Biochemist: An aspartate stands out at this site, salt-bridged to an arginine in the binder's CDR3. The target is a DUF1232 domain-containing protein from a Myxococcales bacterium, possibly just one domain of it: MALSQHASELFDSLCKDFEPVHLIHLKDEMRAQLDNFREAANEHEMLPIDLAQELHDKLNVLFRQMGTYSPEQQRLVVGAARYFVSEQDEYPDTETILGLDDDVSVFNHVVALLGRDDLRMHY

The starting binder is a nanobody, numbered sequentially along its chain rather than by an antibody scheme: EVQLVESGGGLVQPGGSLRLSCVGSGRGVRYYAMGWYRQAPGQEPEFLARITYSLFAIYADSVKGRFTISRDLAKSTVYLQMDYLKPEDTAVYYCNAARRFDPNRAWGQGTQVTVSS

Folding the sequences together gives this model.
Amino acid sequence: MALSQHASELFDSLCKDFEPVHLIHLKDEMRAQLDNFREAANEHEMLPIDLAQELHDKLNVLFRQMGTYSPEQQRLVVGAARYFVSEQDEYPDTETILGLDDDVSVFNHVVALLGRDDLRMHY
Amino acid sequence: EVQLVESGGGLVQPGGSLRLSCVGSGRGVRYYAMGWYRQAPGQEPEFLARITYSLFAIYADSVKGRFTISRDLAKSTVYLQMDYLKPEDTAVYYCNAARRFDPNRAWGQGTQVTVSS
Repeated sequence: MALSQHASELFDSLCKDFEPVHLIHLKDEMRAQLDNFREAANEHEMLPIDLAQELHDKLNVLFRQMGTYSPEQQRLVVGAARYFVSEQDEYPDTETILGLDDDVSVFNHVVALLGRDDLRMHY
Repeated sequence: EVQLVESGGGLVQPGGSLRLSCVGSGRGVRYYAMGWYRQAPGQEPEFLARITYSLFAIYADSVKGRFTISRDLAKSTVYLQMDYLKPEDTAVYYCNAARRFDPNRAWGQGTQVTVSS
């Protein structure tokens, strides 16, 4: 449940304002990232494809409900989505290139702040 | 594979402006994060800016407020607007494309920017 210092700092930098049209592109990017993860997983037998699918689907649940959140809460949702889609590590190691542990931790952090523990992910 | 072609470099006086362009081509290039690095002689490459498909921009502290990255998704082109240029901005500027979960990165050939008094 707790974020690492690195994940927390990166996530905070991603929780920025957005234009409504950028949400459309961000949703497309989330789907493209899931597809990219699946393509990468065809080369690596240990990849958690079901976890990536669940993360993508639950991010979309939050996106569908975007209008029900405060502006501050909306930035958190966008931050979690940006965390999933963004190239974030200039020095990736093998364990983090295809890992989703930080992504799930970020997502769980956001849903806790939204009071949406019904969406919490387990891995 | 993704290919990148930079343009727009040149000679400019201190305080001047330049706009660099990077045209990407290849399968899936629209979903790559595209950005700019620079390398001065004898230095390691320095990250400057990156922009995602969803148009979220990230900047190095060294260039915030002076450089602006933008992206025309229809043209598969990323721009770096450089304002208030200083002699220390003199370097070869490289376009880069990267995609999360893909260790292969694409680099352009570079374009020289020279700022001289």

Structural biologist: The structures and outcomes here are all predicted, not measured. That aspartate is the target's D103, and its partner is the binder's R100. Next door, F101 lies against a largely nonpolar target patch. CDR2 covers the target's helical stretch from H22 to E29, with S54 hydrogen-bonding to E29.

Biochemist: Is predicted binding preserved, improved or reduced following Y53->S and L55->G in CDR2?

Structural biologist: Sharply reduced. The binder's Y53 rests on the target's H25 and E29, and L55 on its H22. With serine and glycine there, no reliable complex emerges. Both changes strip away bulk that probably covers the helix, but I can't divide the blame.

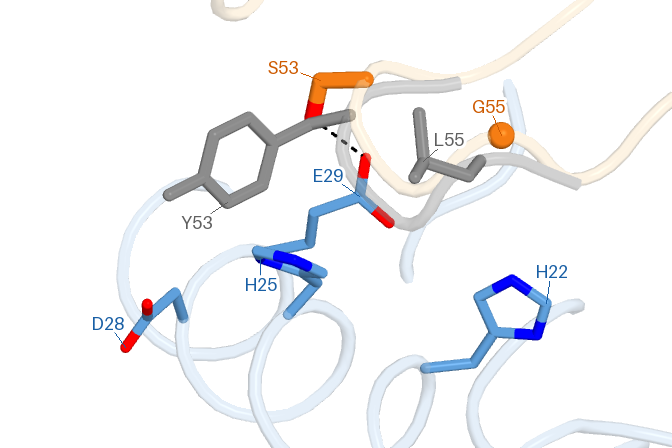
Y53->S and L55->G near the target's H22, H25, D28 and E29, with old side chains gray, new ones orange and target residues blue. The close-ups each come from a single predicted structure, whose polar contacts are dashed; some don't hold up in repeat predictions, and the text doesn't count them.

Biochemist: Do R30->N and Y31->R in CDR1, with L55->E, disrupt the modelled association?

Structural biologist: Yes, severely. The binder's R30 has no stable contact, while Y31 touches the target's A32 and L55 its H22. The variant finds no convincing placement. Putting charges where uncharged side chains pack may be the cost.

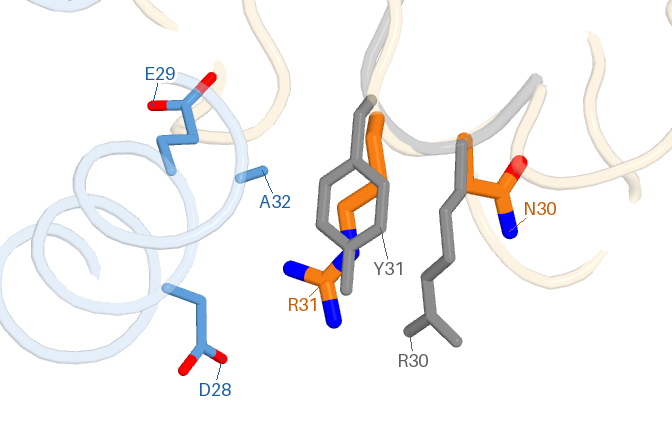
Y31->R and R30->N beside the target's D28, E29 and A32.

Biochemist: Explain briefly how Y53->I, with R100->H and F101->I in CDR3, changes predicted binding.

Structural biologist: It erodes it badly, leaving no trustworthy pose. Besides bridging to D103, the binder's R100 hydrogen-bonds to the target's backbone at Y83 and F84. Histidine is shorter and mostly neutral, so it is unlikely to do both jobs. But the rings at 53 and 101 go too, so the cause stays open. The starting design remains the running best.

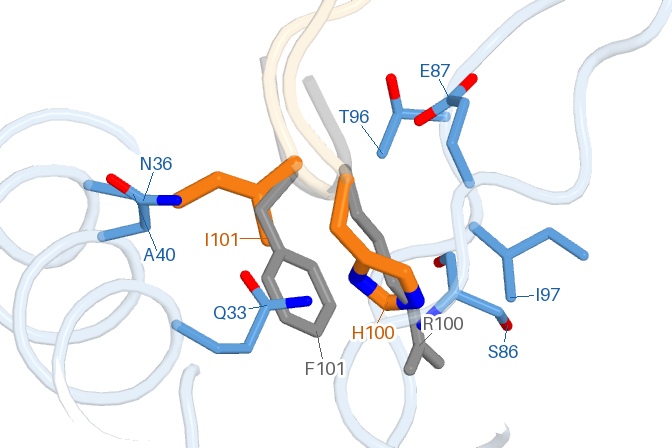
R100->H and F101->I with the target's Q33, N36, S86, E87 and I97.

Biochemist: What's the predicted effect of T52->S and L55->Y in CDR2?

Structural biologist: Positive, and both carry into the running best. Binder position 52 only grazes the target's E29 either way. Y55 keeps leucine's contact with the target's H22 and adds H25, plausibly because a broad ring suits two histidines, though the changes arrive together.

Elsewhere, the binder's Y53 gains the target's D28, and framework L73 leaves H25. The binder's R99 trades its hydrogen bond to the target's N36 for one to the A32 backbone.

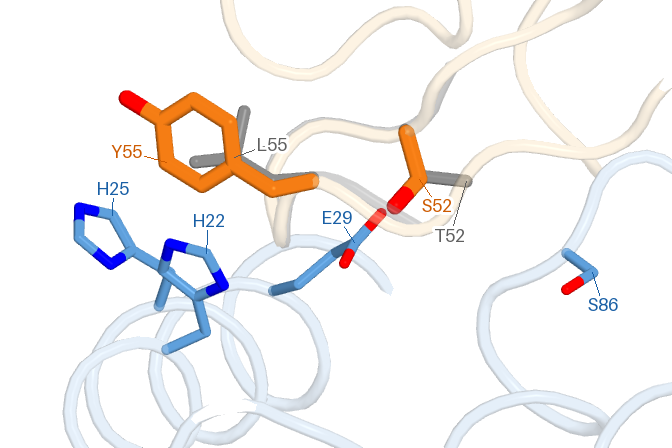
L55->Y and T52->S with the target's H22, H25, E29 and S86.

Biochemist: Does F56->K, also in CDR2, improve predicted binding?

Structural biologist: No, it makes it much worse. The binder's F56 lies against the target's L14, K16 and R82, and with lysine no dependable pose is found. I infer that this pocket favors a ring against the leucine and the long stems of the basic residues. Lysine also brings a like charge close to them.

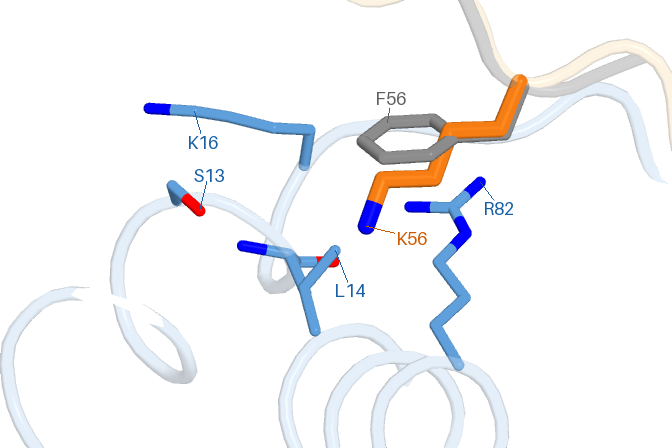
F56->K, laid onto the earlier design's pose, among the target's S13, L14, K16 and R82.

Biochemist: Should I expect Y55->R to boost binding?

Structural biologist: No, expect a steep decline. The binder's R55 still reaches the target's H22 but loses H25. Leucine also reaches only H22, so the lost contact may not be everything. A flexible, charged side chain probably suits these histidines poorly.

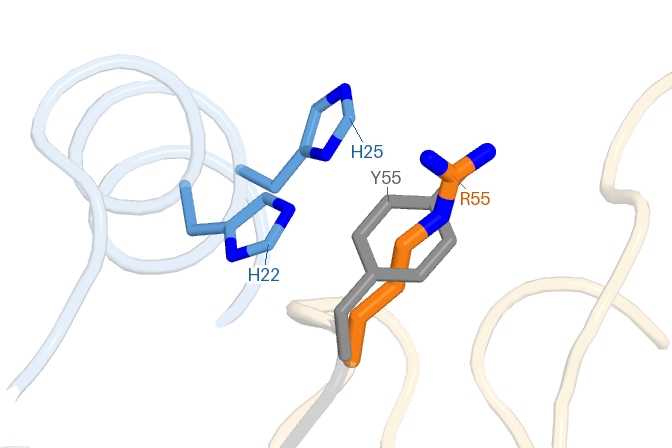
Y55->R beside the target's H22 and H25.

Biochemist: Is predicted binding preserved, improved or reduced with F56->W, R99->I and F101->W?

Structural biologist: Greatly reduced. The binder's W56 keeps the same partners, and W101 adds the target's F84 and L100 to Q33, F37 and L98. I99 sits against the target's Q33 and N36, without the hydrogen bond to A32. That loss or crowding by the tryptophans could matter, but the contacts don't settle it. Touching more residues is no guarantee.

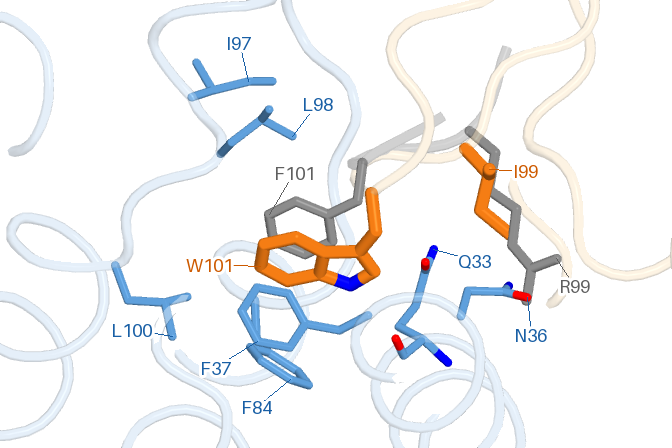
F101->W and R99->I with the target's Q33, N36, F37, F84, L98 and L100.

Biochemist: Do Y55->G and R99->W disrupt the predicted association?

Structural biologist: Yes, drastically, and no credible complex forms. Glycine leaves no side chain for the target's H22 and H25. Tryptophan puts a rigid bulk where the binder's R99 meets the target's A32 and N36. Either could be responsible.

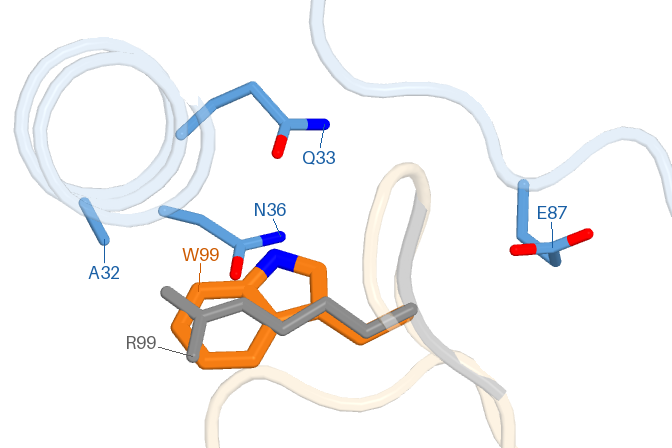
R99->W near the target's A32, Q33, N36 and E87.

Biochemist: How do F56->D and F101->V change modelled binding?

Structural biologist: They erode it heavily, with no settled pose. Aspartate might look like a match for the target's K16 and R82, but it offers little to L14. Valine has less reach than F101 toward the target's Q33, F37 and L98. In this pairing, an opposite charge doesn't make up for the missing rings.

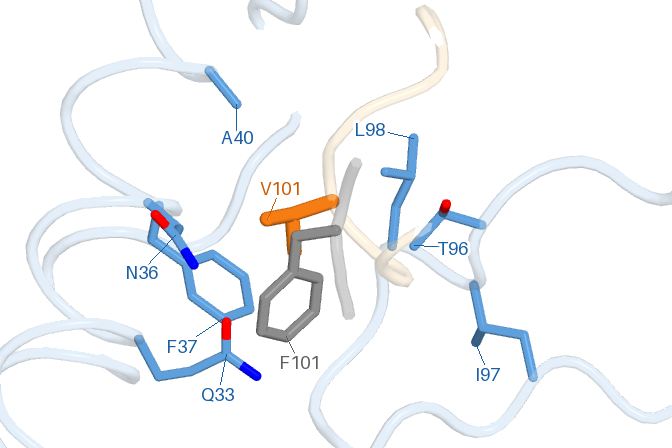
F101->V facing the target's Q33, N36, F37, I97 and L98.

Biochemist: What's the predicted effect of Y31->R, Y53->R and F101->L?

Structural biologist: Negative, strongly so. The binder's Y31 lies on the target's A32, Y53 on H25, D28 and E29, and F101 on the patch around F37. The variant has no reliable placement. Arginines near those acids sound attractive, but may not replace tyrosine packing. The leucine can't be judged separately here.

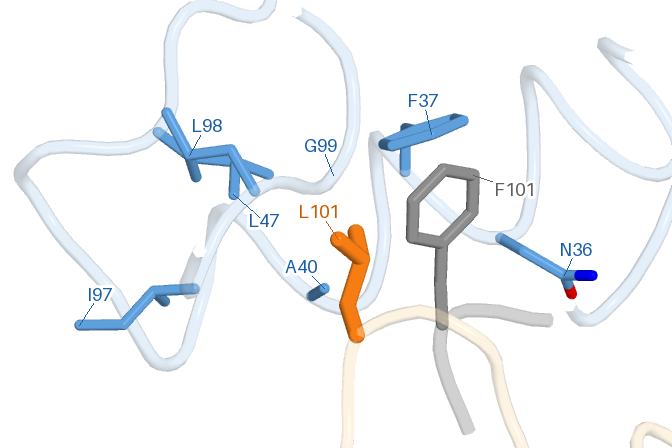
F101->L with the target's N36, F37, A40, I97 and L98.

Biochemist: Does R99->Y alone improve predicted binding?

Structural biologist: No, it makes it far worse. Yet the binder's Y99 keeps both the hydrogen bond to the target's A32 backbone and the packing on N36, so the contacts don't explain the drop. Arginine's charge or flexibility may matter beside this acid-rich surface.

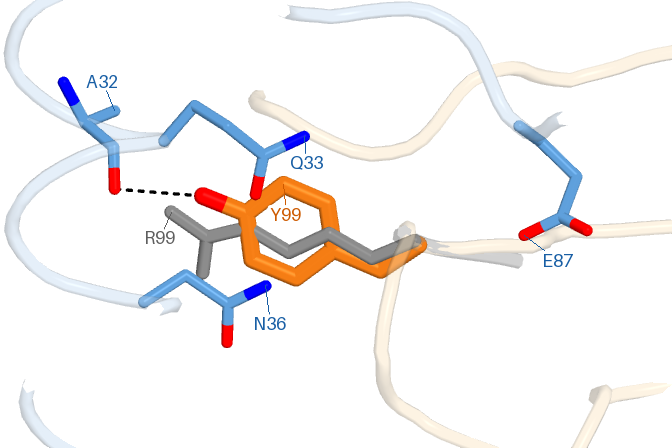
R99->Y near the target's A32, Q33, N36 and E87.

Biochemist: Should I expect R30->K in CDR1, with A57->T and I58->V in CDR2, to boost binding?

Structural biologist: Yes, a boost is predicted, and all three join the running best. None of these positions holds a lasting target contact, before or after. Elsewhere, the binder's F101 picks up the target's I97, and its R105 forms a salt bridge with the target's D89. The effect is presumably indirect, perhaps through how the loops sit, and no single change can take the credit.

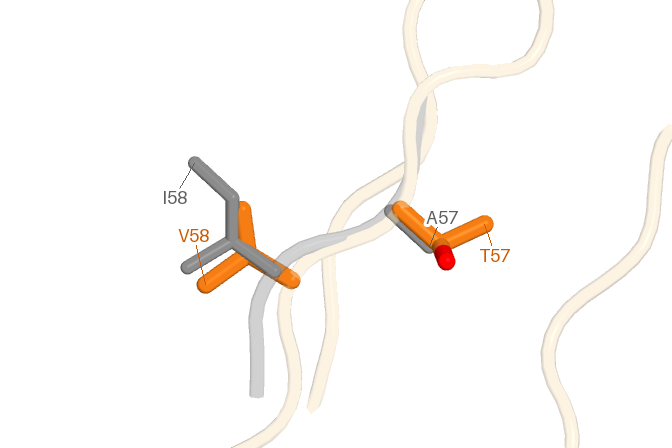
I58->V and A57->T, with no target residue close enough to be drawn.

Biochemist: Is modelled binding preserved, improved or reduced after Y53->W and F101->L?

Structural biologist: Markedly reduced. The binder's W53 keeps the target's D28 and E29, but loses H25 and the hydrogen bond tyrosine now makes to D28. L101 retains only the target's F37. The binder's R100 gains Q33, while hydrogen bonds vanish from Y31 to the target's D28, R99 to A32 and R100 to Y83. Both loops lose contacts, so this design alone can't say which change hurts.

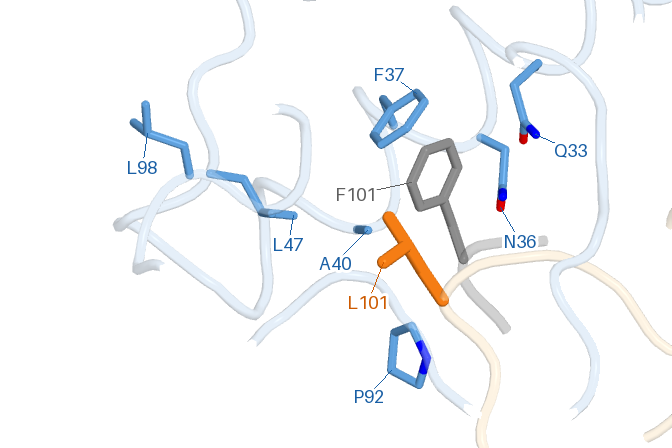
F101->L with the target's Q33, N36, F37, A40 and L98.

Biochemist: Do Y55->R, F56->E and F101->Y disrupt the computed association?

Structural biologist: Yes, profoundly, and no convincing pose remains. Charged side chains replace the binder rings lying on the target's histidines and on L14, K16 and R82. Arginine at 55 is already costly alone, so I can't tell whether the added hydroxyl at 101 troubles the patch around the target's F37.

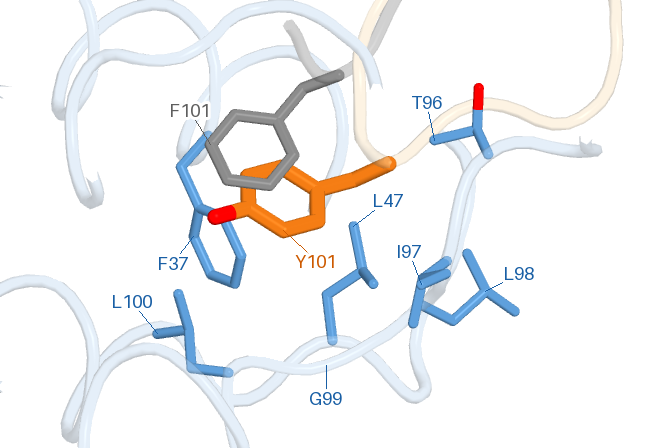
F101->Y among the target's F37, L47, I97, L98 and L100.

Biochemist: Briefly, how does F101->L by itself change predicted binding?

Structural biologist: It boosts it, and this becomes the running best. The binder's L101 keeps the target's F37 and adds N36, giving up Q33, I97 and L98. Its neighbor R100 gains Q33 and F37, though it loses S86 and the bond to Y83. The binder's Y31 also loses its bond to the target's D28.

Leucine may leave R100 room to settle against the helix. The comparison also points to Y53->W as the harmful change when these two are paired.

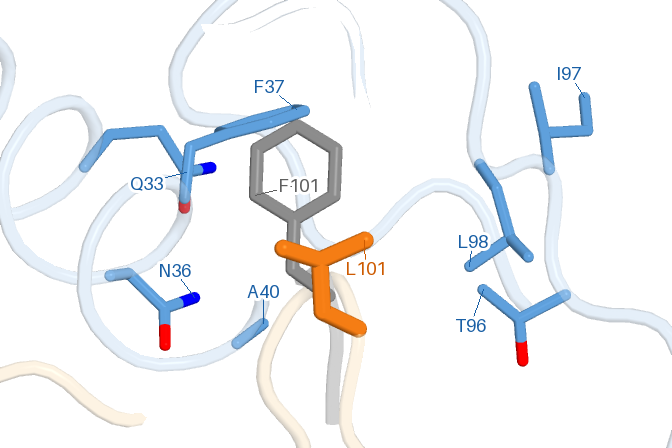
F101->L beside the target's Q33, N36, F37, I97 and L98.

Biochemist: What's the predicted effect of S52->T, Y53->I and Y55->L?

Structural biologist: Negative, by a wide margin, with no dependable complex. Binder positions 52 and 55 revert to their starting residues, giving up Y55's span across the target's H22 and H25. Isoleucine can supply neither Y53's flat face on the helix nor its hydrogen bond to the target's D28. That seems the likeliest culprit, though it isn't isolated.

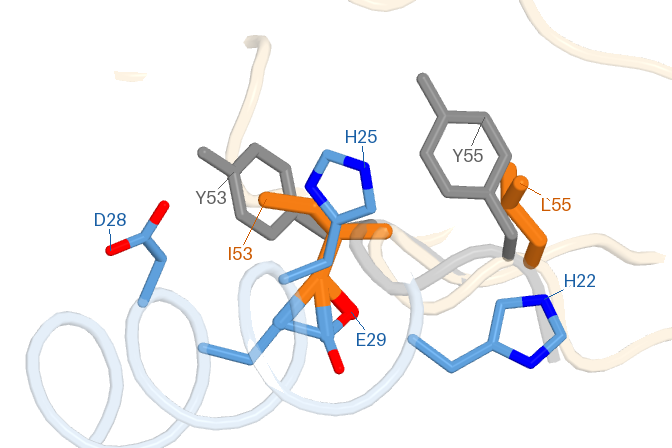
Y53->I and Y55->L along the target's H22, H25, D28 and E29.

Biochemist: Does R99->Y improve predicted binding in this background?

Structural biologist: No, it is again much worse. The binder's R99 still bonds to the target's A32 backbone and rests on N36, but this time tyrosine yields no reliable pose. Losing in both backgrounds suggests that arginine supplies something a ring can't.

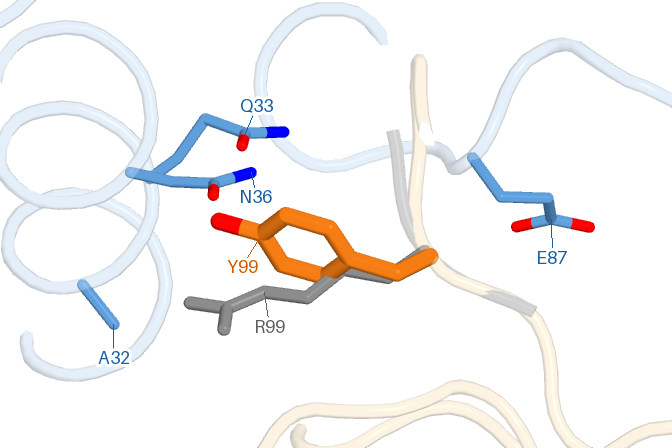
R99->Y, laid onto the earlier design's pose, near the target's A32, Q33, N36 and E87.

Biochemist: Which design comes out best overall?

Structural biologist: The one carrying R30->K, T52->S, L55->Y, A57->T, I58->V and F101->L. It is predicted to bind far better than the start, with a confidently modelled interface: EVQLVESGGGLVQPGGSLRLSCVGSGRGVKYYAMGWYRQAPGQEPEFLARISYSYFTVYADSVKGRFTISRDLAKSTVYLQMDYLKPEDTAVYYCNAARRLDPNRAWGQGTQVTVSS

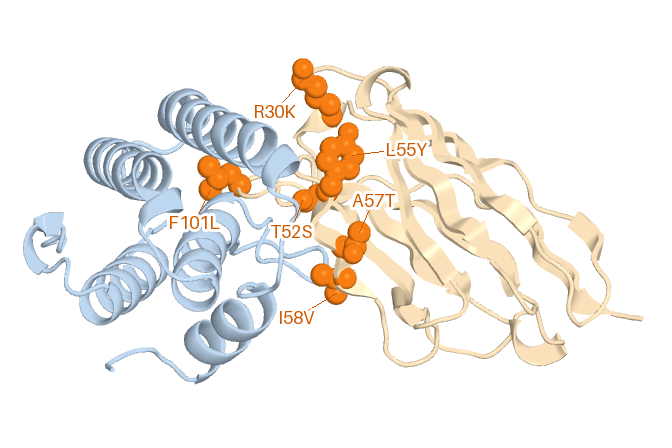
The whole final complex, with the target pale blue, the binder pale orange and side chains that differ from the start as orange spheres.

Biochemist: So what does this target want from a binder?

Structural biologist: The predictions favor aromatic CDR2 residues: Y53 on the target's H25, D28 and E29, Y55 across its H22 and H25, and F56 against its L14, K16 and R82. Between them, the binder's S54, never varied, hydrogen-bonds to E29.

In CDR3 they favor arginine at 99, by the target's A32 and N36, and leucine over phenylalanine at 101, against its N36 and F37. The binder's R100, changed only in combination, bridges to the target's D103 and bonds to its F84 and G99 backbone. At the edges, the binder's Y31 covers the target's A32, R50 pairs with E87, and R105 bonds to the D89 backbone.

The clearest things to avoid in the binder are arginine at 55, lysine at 56, tyrosine at 99 and tryptophan at 53. More broadly, the predictions disfavor shrinking or charging the CDR2 rings, though much of that evidence comes from combined changes.